The target is a gamma-butyrobetaine hydroxylase-like N-terminal domain-containing protein from the Terrabacteria group.

Target sequence: MEVTWEDGARSTYSGEQLRWACPCAECRGEAGIPGRLARVKTLNDAEVRIRDVTLVGQYALQIAFESGHATGIYTFSFLRHLV

Starting antibody Fv, numbered sequentially along its heavy (H:) and light (L:) chains: VH: EVKLEESGGGLVQPGGSMKLSCAASGFDFEVLYMDWVRQSPEKGLEWVAEIMHAKKVGAIHYAESVKGRFTVSRDDSKSSVYLQMNSLRAEDTGIYYCSGNNFSYWGQGTLVTVSA VL: QVVLTQSPGIMSASPGEKVTITCSASSSVLNMYWFQQKPGTSPKLWIYSTSKLASGVPARFRGSGSGTSYSLTISRMEAEDAATYYCQQRLFYPYTFGGGTKLEIK

This is the structural model for those sequences.
Amino acid sequence: MEVTWEDGARSTYSGEQLRWACPCAECRGEAGIPGRLARVKTLNDAEVRIRDVTLVGQYALQIAFESGHATGIYTFSFLRHLV
Amino acid sequence: EVKLEESGGGLVQPGGSMKLSCAASGFDFEVLYMDWVRQSPEKGLEWVAEIMHAKKVGAIHYAESVKGRFTVSRDDSKSSVYLQMNSLRAEDTGIYYCSGNNFSYWGQGTLVTVSA
Amino acid sequence: QVVLTQSPGIMSASPGEKVTITCSASSSVLNMYWFQQKPGTSPKLWIYSTSKLASGVPARFRGSGSGTSYSLTISRMEAEDAATYYCQQRLFYPYTFGGGTKLEIK
């Protein structure tokens, strides 16, 4: 996935990078429930292959993976600082 | 039982340095995301920094007020997160907490006092 | 950054009274989070994802809201509910907290 920012800068993100960085509560954990990715050492091909990218308002992208995981809402602020 | 324990706080002069530690026990998988939060009577609760799993993503985020002066690091073999604080200012005074599991677990806090 | 404004700053309630604490965000956020803190202790996660009670939180607590307007409600005040309550947003960096509402028992 490639993003071109308003200042002309370009950021390139792999599906693996985005999946490991997923900001959703399932991946990060919350309320005493451990994050799904906390003890995972590797991800399979379906878990890192991007299926779809959808705009959320004017502030974020929703990224769906071939595995069916699609709960991550990646704000542009988050994406800009990820690399 | 999950426990977080901060240490390393104390009295320091303006311009000085200090390193805080946060030790996690009871499980090791909560080291994926850890946050530092500070509290003072003047500013209340203030988020300071967040560190993700360094080997997979390496993302670290800082509050603007500490960027360039504070460095977060982690040692997965010790289930620990660190906050290196340089160029300390009076406004950095407060109780520093580490927090995990999306702010679900908090340590007891360690007091940092920056005073001439 | 997103500024969270809590109202009131301080309030008192008698046992059995309904208590409502509000949190207003300077821009729309998807969820609000609430923490309880008693003197000499660290904050405790109290309400997460706007309306879900953390473990051990009494059922008399309720969270609600959307967009820029969120609230914490206690249906019947108990003496043990006297504490300071903070709201938090986590959608945008930097994460931000409200200034707190000190709730006292009459």

All structures and binding outcomes described here are computed predictions, not measurements.

What does H:N102T do, given that H:Asn102 in CDR-H3 rests against target Glu30?

Prediction: Binding is expected to stay about the same, so the starting sequence remains the working design. The threonine hydrogen-bonds to target Arg28 and the Gly29 backbone, while H:Leu32 loses target Leu37 and Ala38. These gains and losses may cancel.

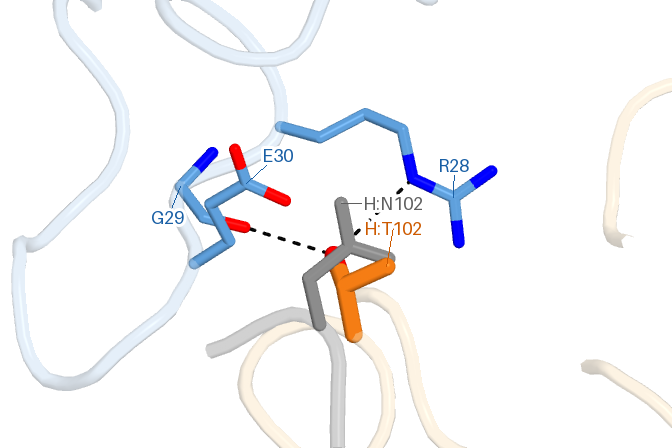
H:N102T near target Arg28, Gly29 and Glu30, with the old side chain gray, the new one orange and target residues blue. Dashes in these pictures mark polar contacts in a single prediction; the discussion ignores those that don't recur across predictions.

In CDR-L3, L:Tyr93 lies against target Phe78 and L:Tyr95 hydrogen-bonds to target Arg28. How does L:Y93H/L:Y95L fare?

Prediction: The calculation is essentially indifferent, and the mutant is set aside. Histidine keeps the Phe78 contact, leucine finds no lasting partner, and the H:Asp28 backbone gains a hydrogen bond to target Arg39. Neither tyrosine appears essential here.

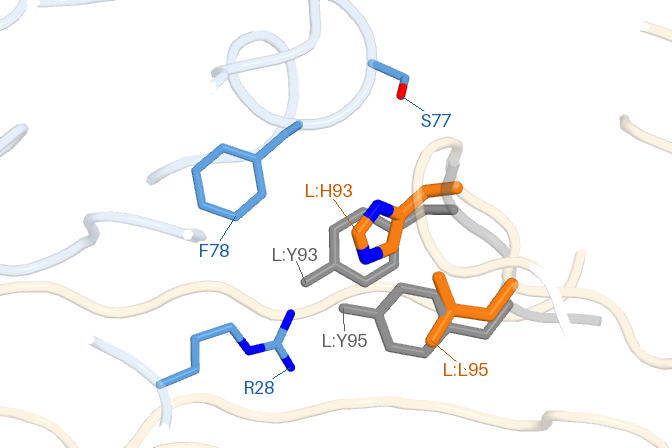
L:Y93H/L:Y95L with target Arg28, Ser77 and Phe78.

H:Phe29 in CDR-H1 contacts target Pro34, Ala38 and Arg39, while L:Ser49 in CDR-L2 only grazes target Glu30. What follows from H:F29Y/L:S49Q?

Prediction: The pair is predicted to strengthen binding and enters the working design. Tyrosine keeps the same partners, and glutamine both presses against Glu30 and hydrogen-bonds to it, although H:Leu32 loses target Leu37. The longer amide probably reaches the carboxylate more easily than serine, but neither mutation is tested alone.

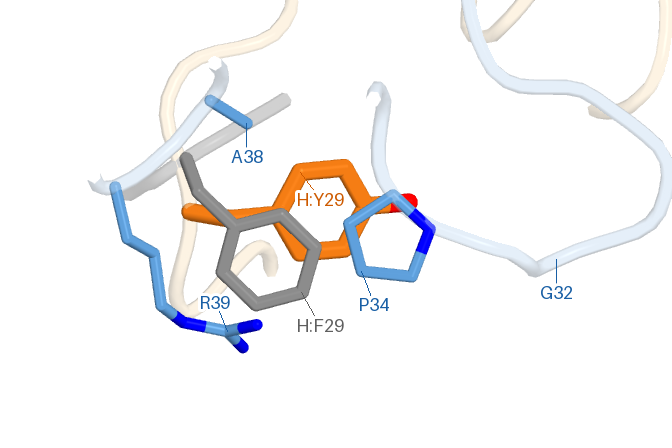
H:F29Y with target Gly32, Pro34, Ala38 and Arg39.

H:Gly58 in CDR-H2 shares a backbone hydrogen bond with target Val83. What happens when H:G58L adds a side chain?

Prediction: Computed binding hardly changes, and glycine stays. The hydrogen bond survives and leucine adds no contact, as might be expected where the main chain does the work.

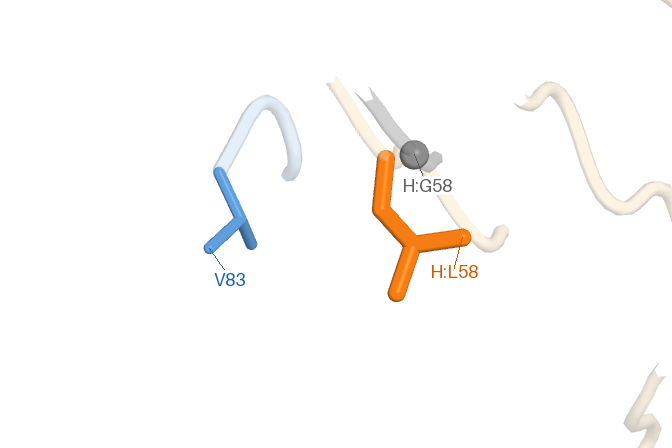
H:G58L beside target Val83.

What about H:Y29L/L:F92W? H:Tyr29 meets target Pro34, Ala38 and Arg39, and L:Phe92 in CDR-L3 sits against target Tyr59 and Thr75.

Prediction: This mutant is predicted to weaken binding and is dropped. Leucine holds no stable contact, and tryptophan keeps only Tyr59. H:Ala54 gains target Trp20, but H:Asn102 loses a hydrogen bond to target Arg28. Either original ring may fit its patch better than its replacement.

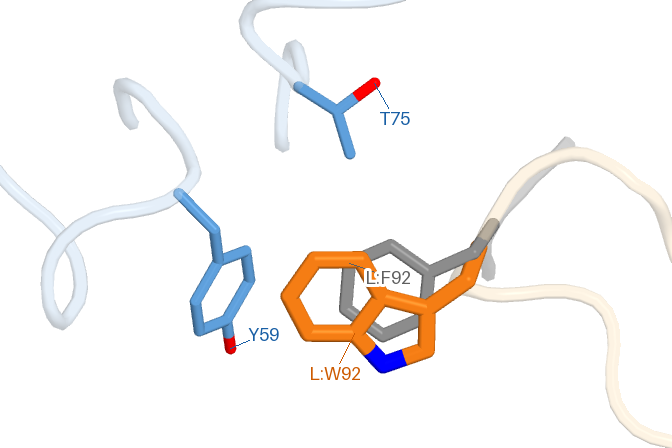
L:F92W with target Tyr59 and Thr75.

H:Tyr105 in CDR-H3 covers target Gly32, and L:Tyr33 in CDR-L1 brushes target Glu30. How does H:Y105H/L:Y33F compare?

Prediction: The calculation strongly disfavors it, so both tyrosines stay. Histidine scarcely reaches Gly32, and phenylalanine settles against Glu30 while L:Gln49 loses its packing there. A glycine leaves the backbone exposed, and the smaller ring may cover it poorly, though the missing light-chain hydroxyl could also matter.

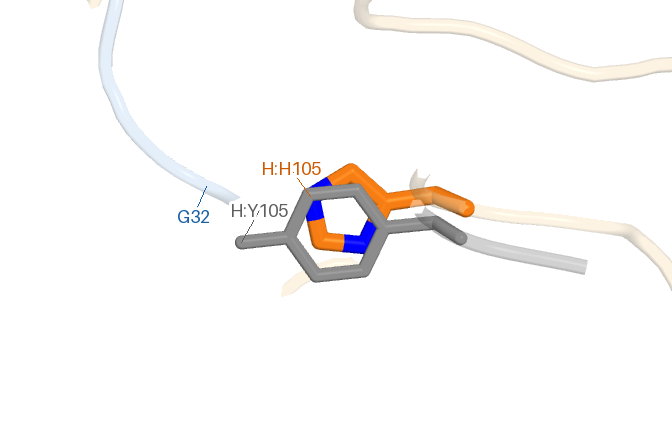
H:Y105H beside target Gly32.

H:Asn101 in CDR-H3 touches target Glu30 and hydrogen-bonds to the backbone of Ala31, Gly32 and Ile33. L:Gln49 bonds to the same glutamate. What is the effect of H:N101M/L:Q49Y?

Prediction: The mutations are predicted to diminish binding sharply and are discarded. No reliable bound arrangement emerges, so new contacts cannot be assigned. Methionine cannot reproduce the amide's hydrogen bonds, which is one plausible cause; the bulk of tyrosine is another.

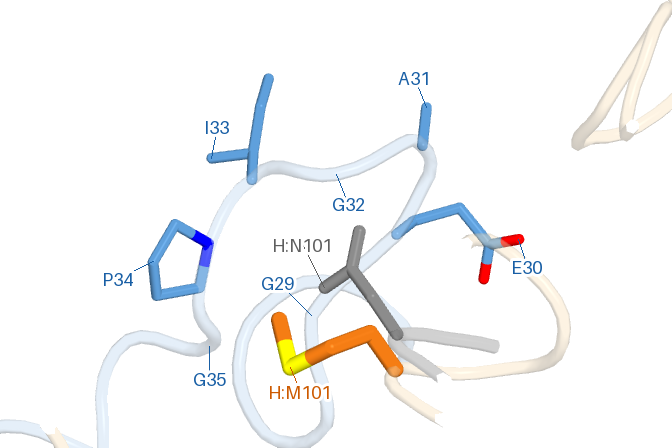
H:N101M with the target loop from Gly29 to Gly35.

With H:Tyr29 and L:Gln49 in place, H:Asn102 hydrogen-bonds to target Arg28 and Glu30 and leans on the latter. What does H:N102T do in this setting?

Prediction: Now it is predicted to boost binding, and it joins the working design. Threonine trades those contacts for a hydrogen bond to the target Gly29 backbone, and L:Gln49 loses its packing against Glu30. The contacts alone do not explain the gain, but the earlier neutral result shows that a mutation's value can depend on the surrounding sequence.

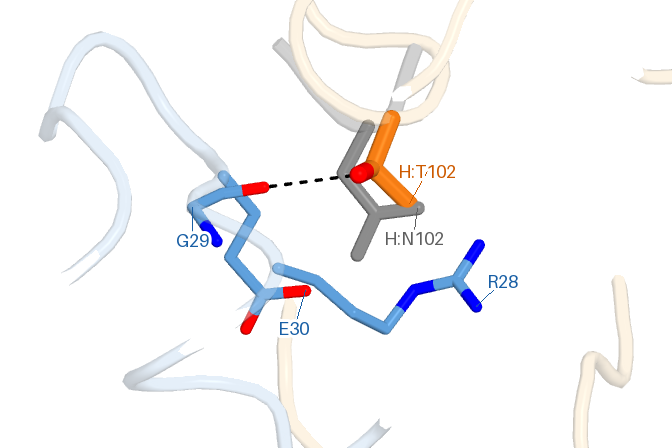
H:N102T with target Arg28, Gly29 and Glu30.

H:Ser104 in CDR-H3 touches target Ala31 and hydrogen-bonds to its backbone, while L:Tyr33 lightly contacts target Glu30. Where does H:S104L/L:Y33G lead?

Prediction: It is predicted to weaken binding greatly and is not kept. The modelled complex is too uncertain to read. Leucine lacks the bonding hydroxyl and may crowd the target loop, while glycine may leave a cavity where the ring sits.

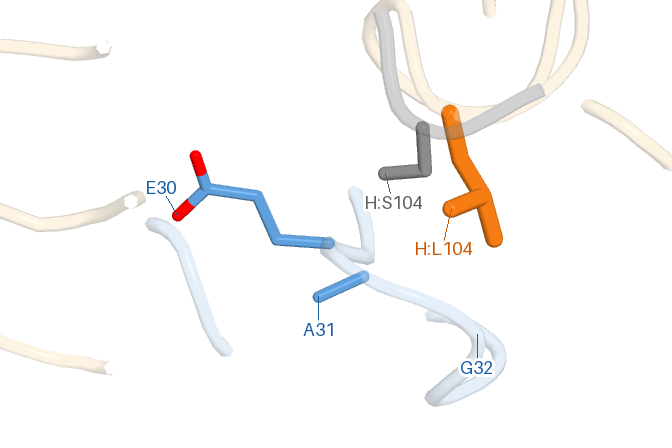
H:S104L with target Glu30, Ala31 and Gly32.

What if H:Y105D alone replaces the ring lying over target Gly32?

Prediction: The mutation is disfavored by the calculation, and tyrosine remains. Aspartate makes no persistent contact; elsewhere L:Leu91 gains target Thr75 and H:Ala59 loses target Leu82. A short, charged side chain seems a poor substitute for tyrosine's flat face against this backbone.

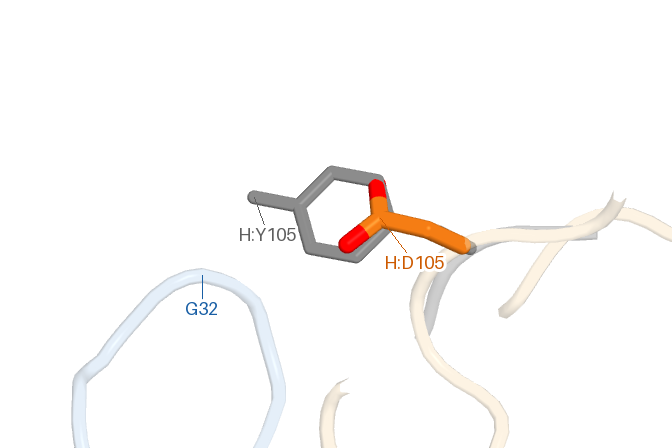
H:Y105D beside target Gly32.

H:Asn101 touches target Glu30 and bonds to the backbone from Ala31 to Ile33, while L:Arg90 in CDR-L3 forms a salt bridge with that glutamate. How does H:N101Q/L:R90Q turn out?

Prediction: Favored by the calculation, this mutant becomes the working design. H:Gln101 keeps the backbone bonds to target Gly32 and Ile33 and lies along Gly29, Glu30 and Gly32. Target Arg28 loses its salt bridge with H:Glu50 but gains hydrogen bonds to L:Gln90 and L:Tyr33, plus contact with H:Thr102. This rearranged polar network may outweigh the lost charge pairs, although the credit cannot be divided between the mutations.

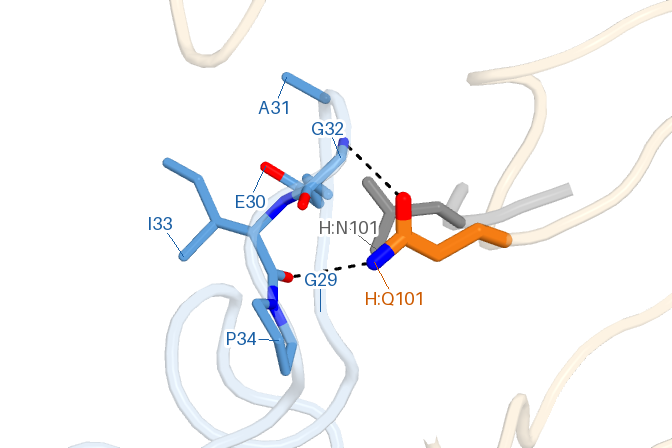
H:N101Q with the target loop from Gly29 to Pro34.

H:Thr102 contacts target Arg28 and bonds to the Gly29 backbone, and H:Tyr105 still covers target Gly32. What comes of H:T102D/H:Y105W?

Prediction: The pair is predicted to diminish binding severely and is rejected. It yields no trustworthy placement on the target. Aspartate might seem a match for Arg28, yet it could be repelled by nearby target Glu30, and tryptophan may be too large for the tyrosine's site.

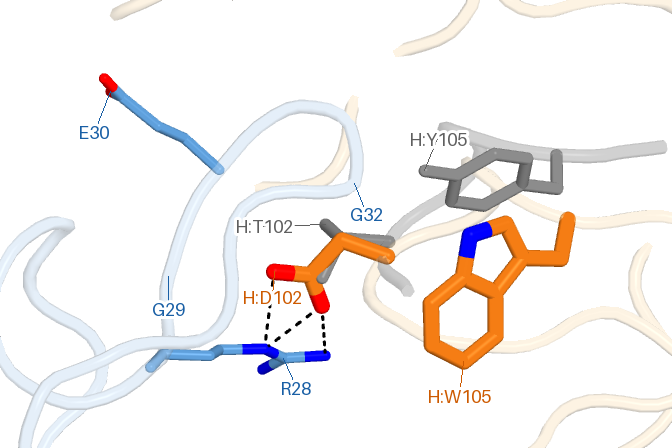
H:T102D/H:Y105W with target Arg28, Gly29, Glu30 and Gly32.

H:Asp28 in CDR-H1 forms a salt bridge with target Arg39, while H:Thr102 engages target Arg28 and Gly29. What do the conservative mutations H:D28E/H:T102S bring?

Prediction: They are predicted to weaken binding substantially, and neither is retained. Serine hydrogen-bonds to target Arg28 and the Gly29 backbone and touches Glu30, but glutamate loses the salt bridge. Hydrogen bonds from H:His61 to target Ser77 and from L:Tyr33 to target Arg28 also disappear. Keeping the charge may not suffice when the reach changes.

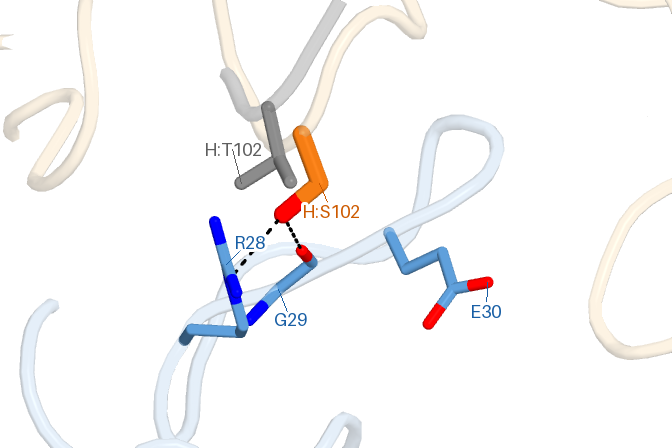
H:T102S with target Arg28, Gly29 and Glu30.

Starting again from H:Asp28 paired with target Arg39, and H:Thr102 against target Arg28 and Gly29, what does H:D28R/H:T102N do?

Prediction: This mutant is heavily disfavored by the calculation, leaving the working design unchanged. Asparagine preserves threonine's contacts, but the new arginine has no steady partner, and H:Gln101 slips off target Gly29 and Glu30. Like charges may repel at Arg39. Both mutants at H:Asp28 suggest that its salt bridge matters, though neither isolates it.

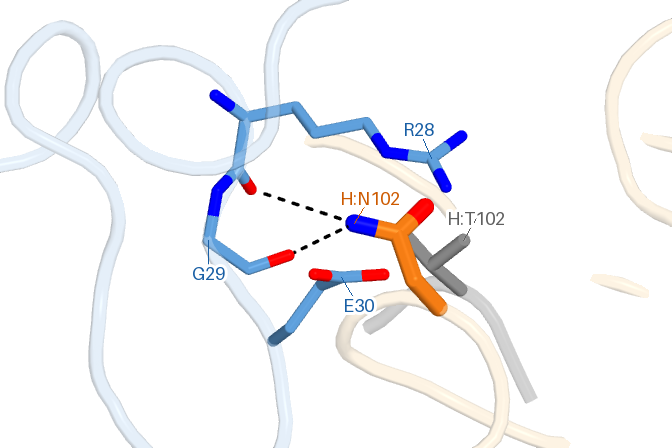
H:T102N with target Arg28, Gly29 and Glu30.

In CDR-H1, H:Tyr29 now rests on target Pro34, and H:Leu32 skims target Trp20 and Cys27. How does H:Y29L/H:L32H fare?

Prediction: It is predicted to diminish binding markedly and is left behind. Histidine takes over Pro34 while H:Leu29 disengages. CDR-H2 shifts too, gaining contacts with target Trp20 and Ala21 but losing others with Phe78, Leu82 and the Val83 backbone. Leucine again seems unable to replace the ring, though both of its appearances involve another mutation.

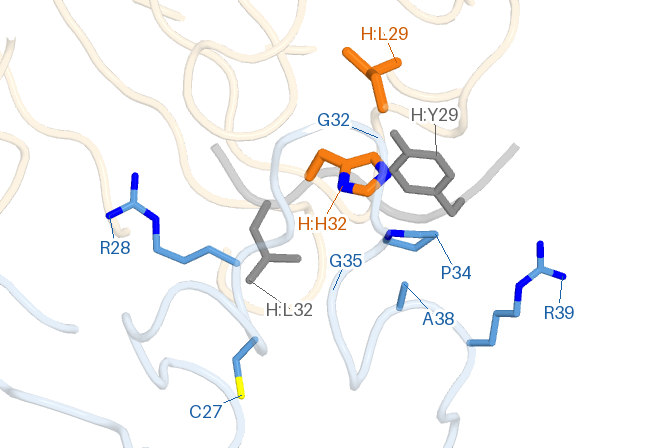
H:Y29L/H:L32H with target residues including Cys27, Pro34, Ala38 and Arg39.

The best design overall carries H:F29Y/H:N101Q/H:N102T/L:S49Q/L:R90Q, a combination predicted to strengthen binding greatly over the start.

Final sequence: VH: EVKLEESGGGLVQPGGSMKLSCAASGFDYEVLYMDWVRQSPEKGLEWVAEIMHAKKVGAIHYAESVKGRFTVSRDDSKSSVYLQMNSLRAEDTGIYYCSGQTFSYWGQGTLVTVSA VL: QVVLTQSPGIMSASPGEKVTITCSASSSVLNMYWFQQKPGTSPKLWIYQTSKLASGVPARFRGSGSGTSYSLTISRMEAEDAATYYCQQQLFYPYTFGGGTKLEIK

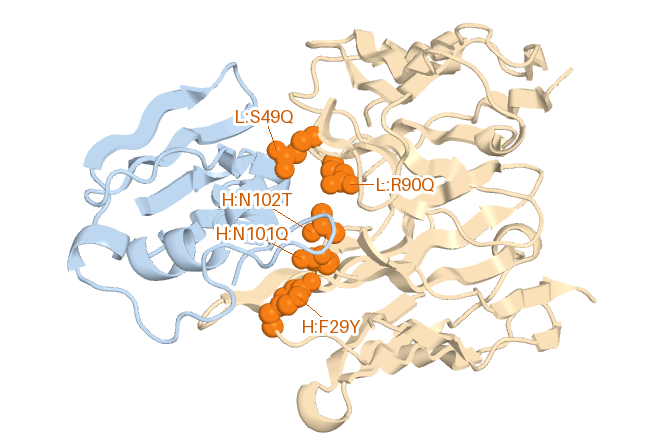
The final complex, with the target pale blue, the binder pale orange and side chains that differ from the start as orange spheres.

The predictions favor a binder that meets target residues Arg28 through Ile33 with neutral hydrogen-bonding side chains. H:Gln101, H:Thr102 and H:Ser104 hold the exposed backbone, while L:Gln49, L:Gln90 and L:Tyr33 engage the charged target residues Arg28 and Glu30. Around this core, the favored designs have tyrosine at H:105 over target Gly32, an aromatic ring at H:29 against target Pro34, and aspartate at H:28 facing target Arg39. Farther out, L:Leu91 and L:Phe92 offer hydrophobic surfaces to target Tyr59 and Thr75, and CDR-H2 lies along target Trp20, Phe78 and Leu82.

The clearest thing to avoid is aspartate in place of H:Tyr105. With less certainty, because the mutations come in pairs, the predictions also argue against other ring sizes there, hydrophobic replacements at H:101 or H:104, a negative charge at H:102, leucine at H:29, removing L:Tyr33, and changing the length or charge of H:Asp28.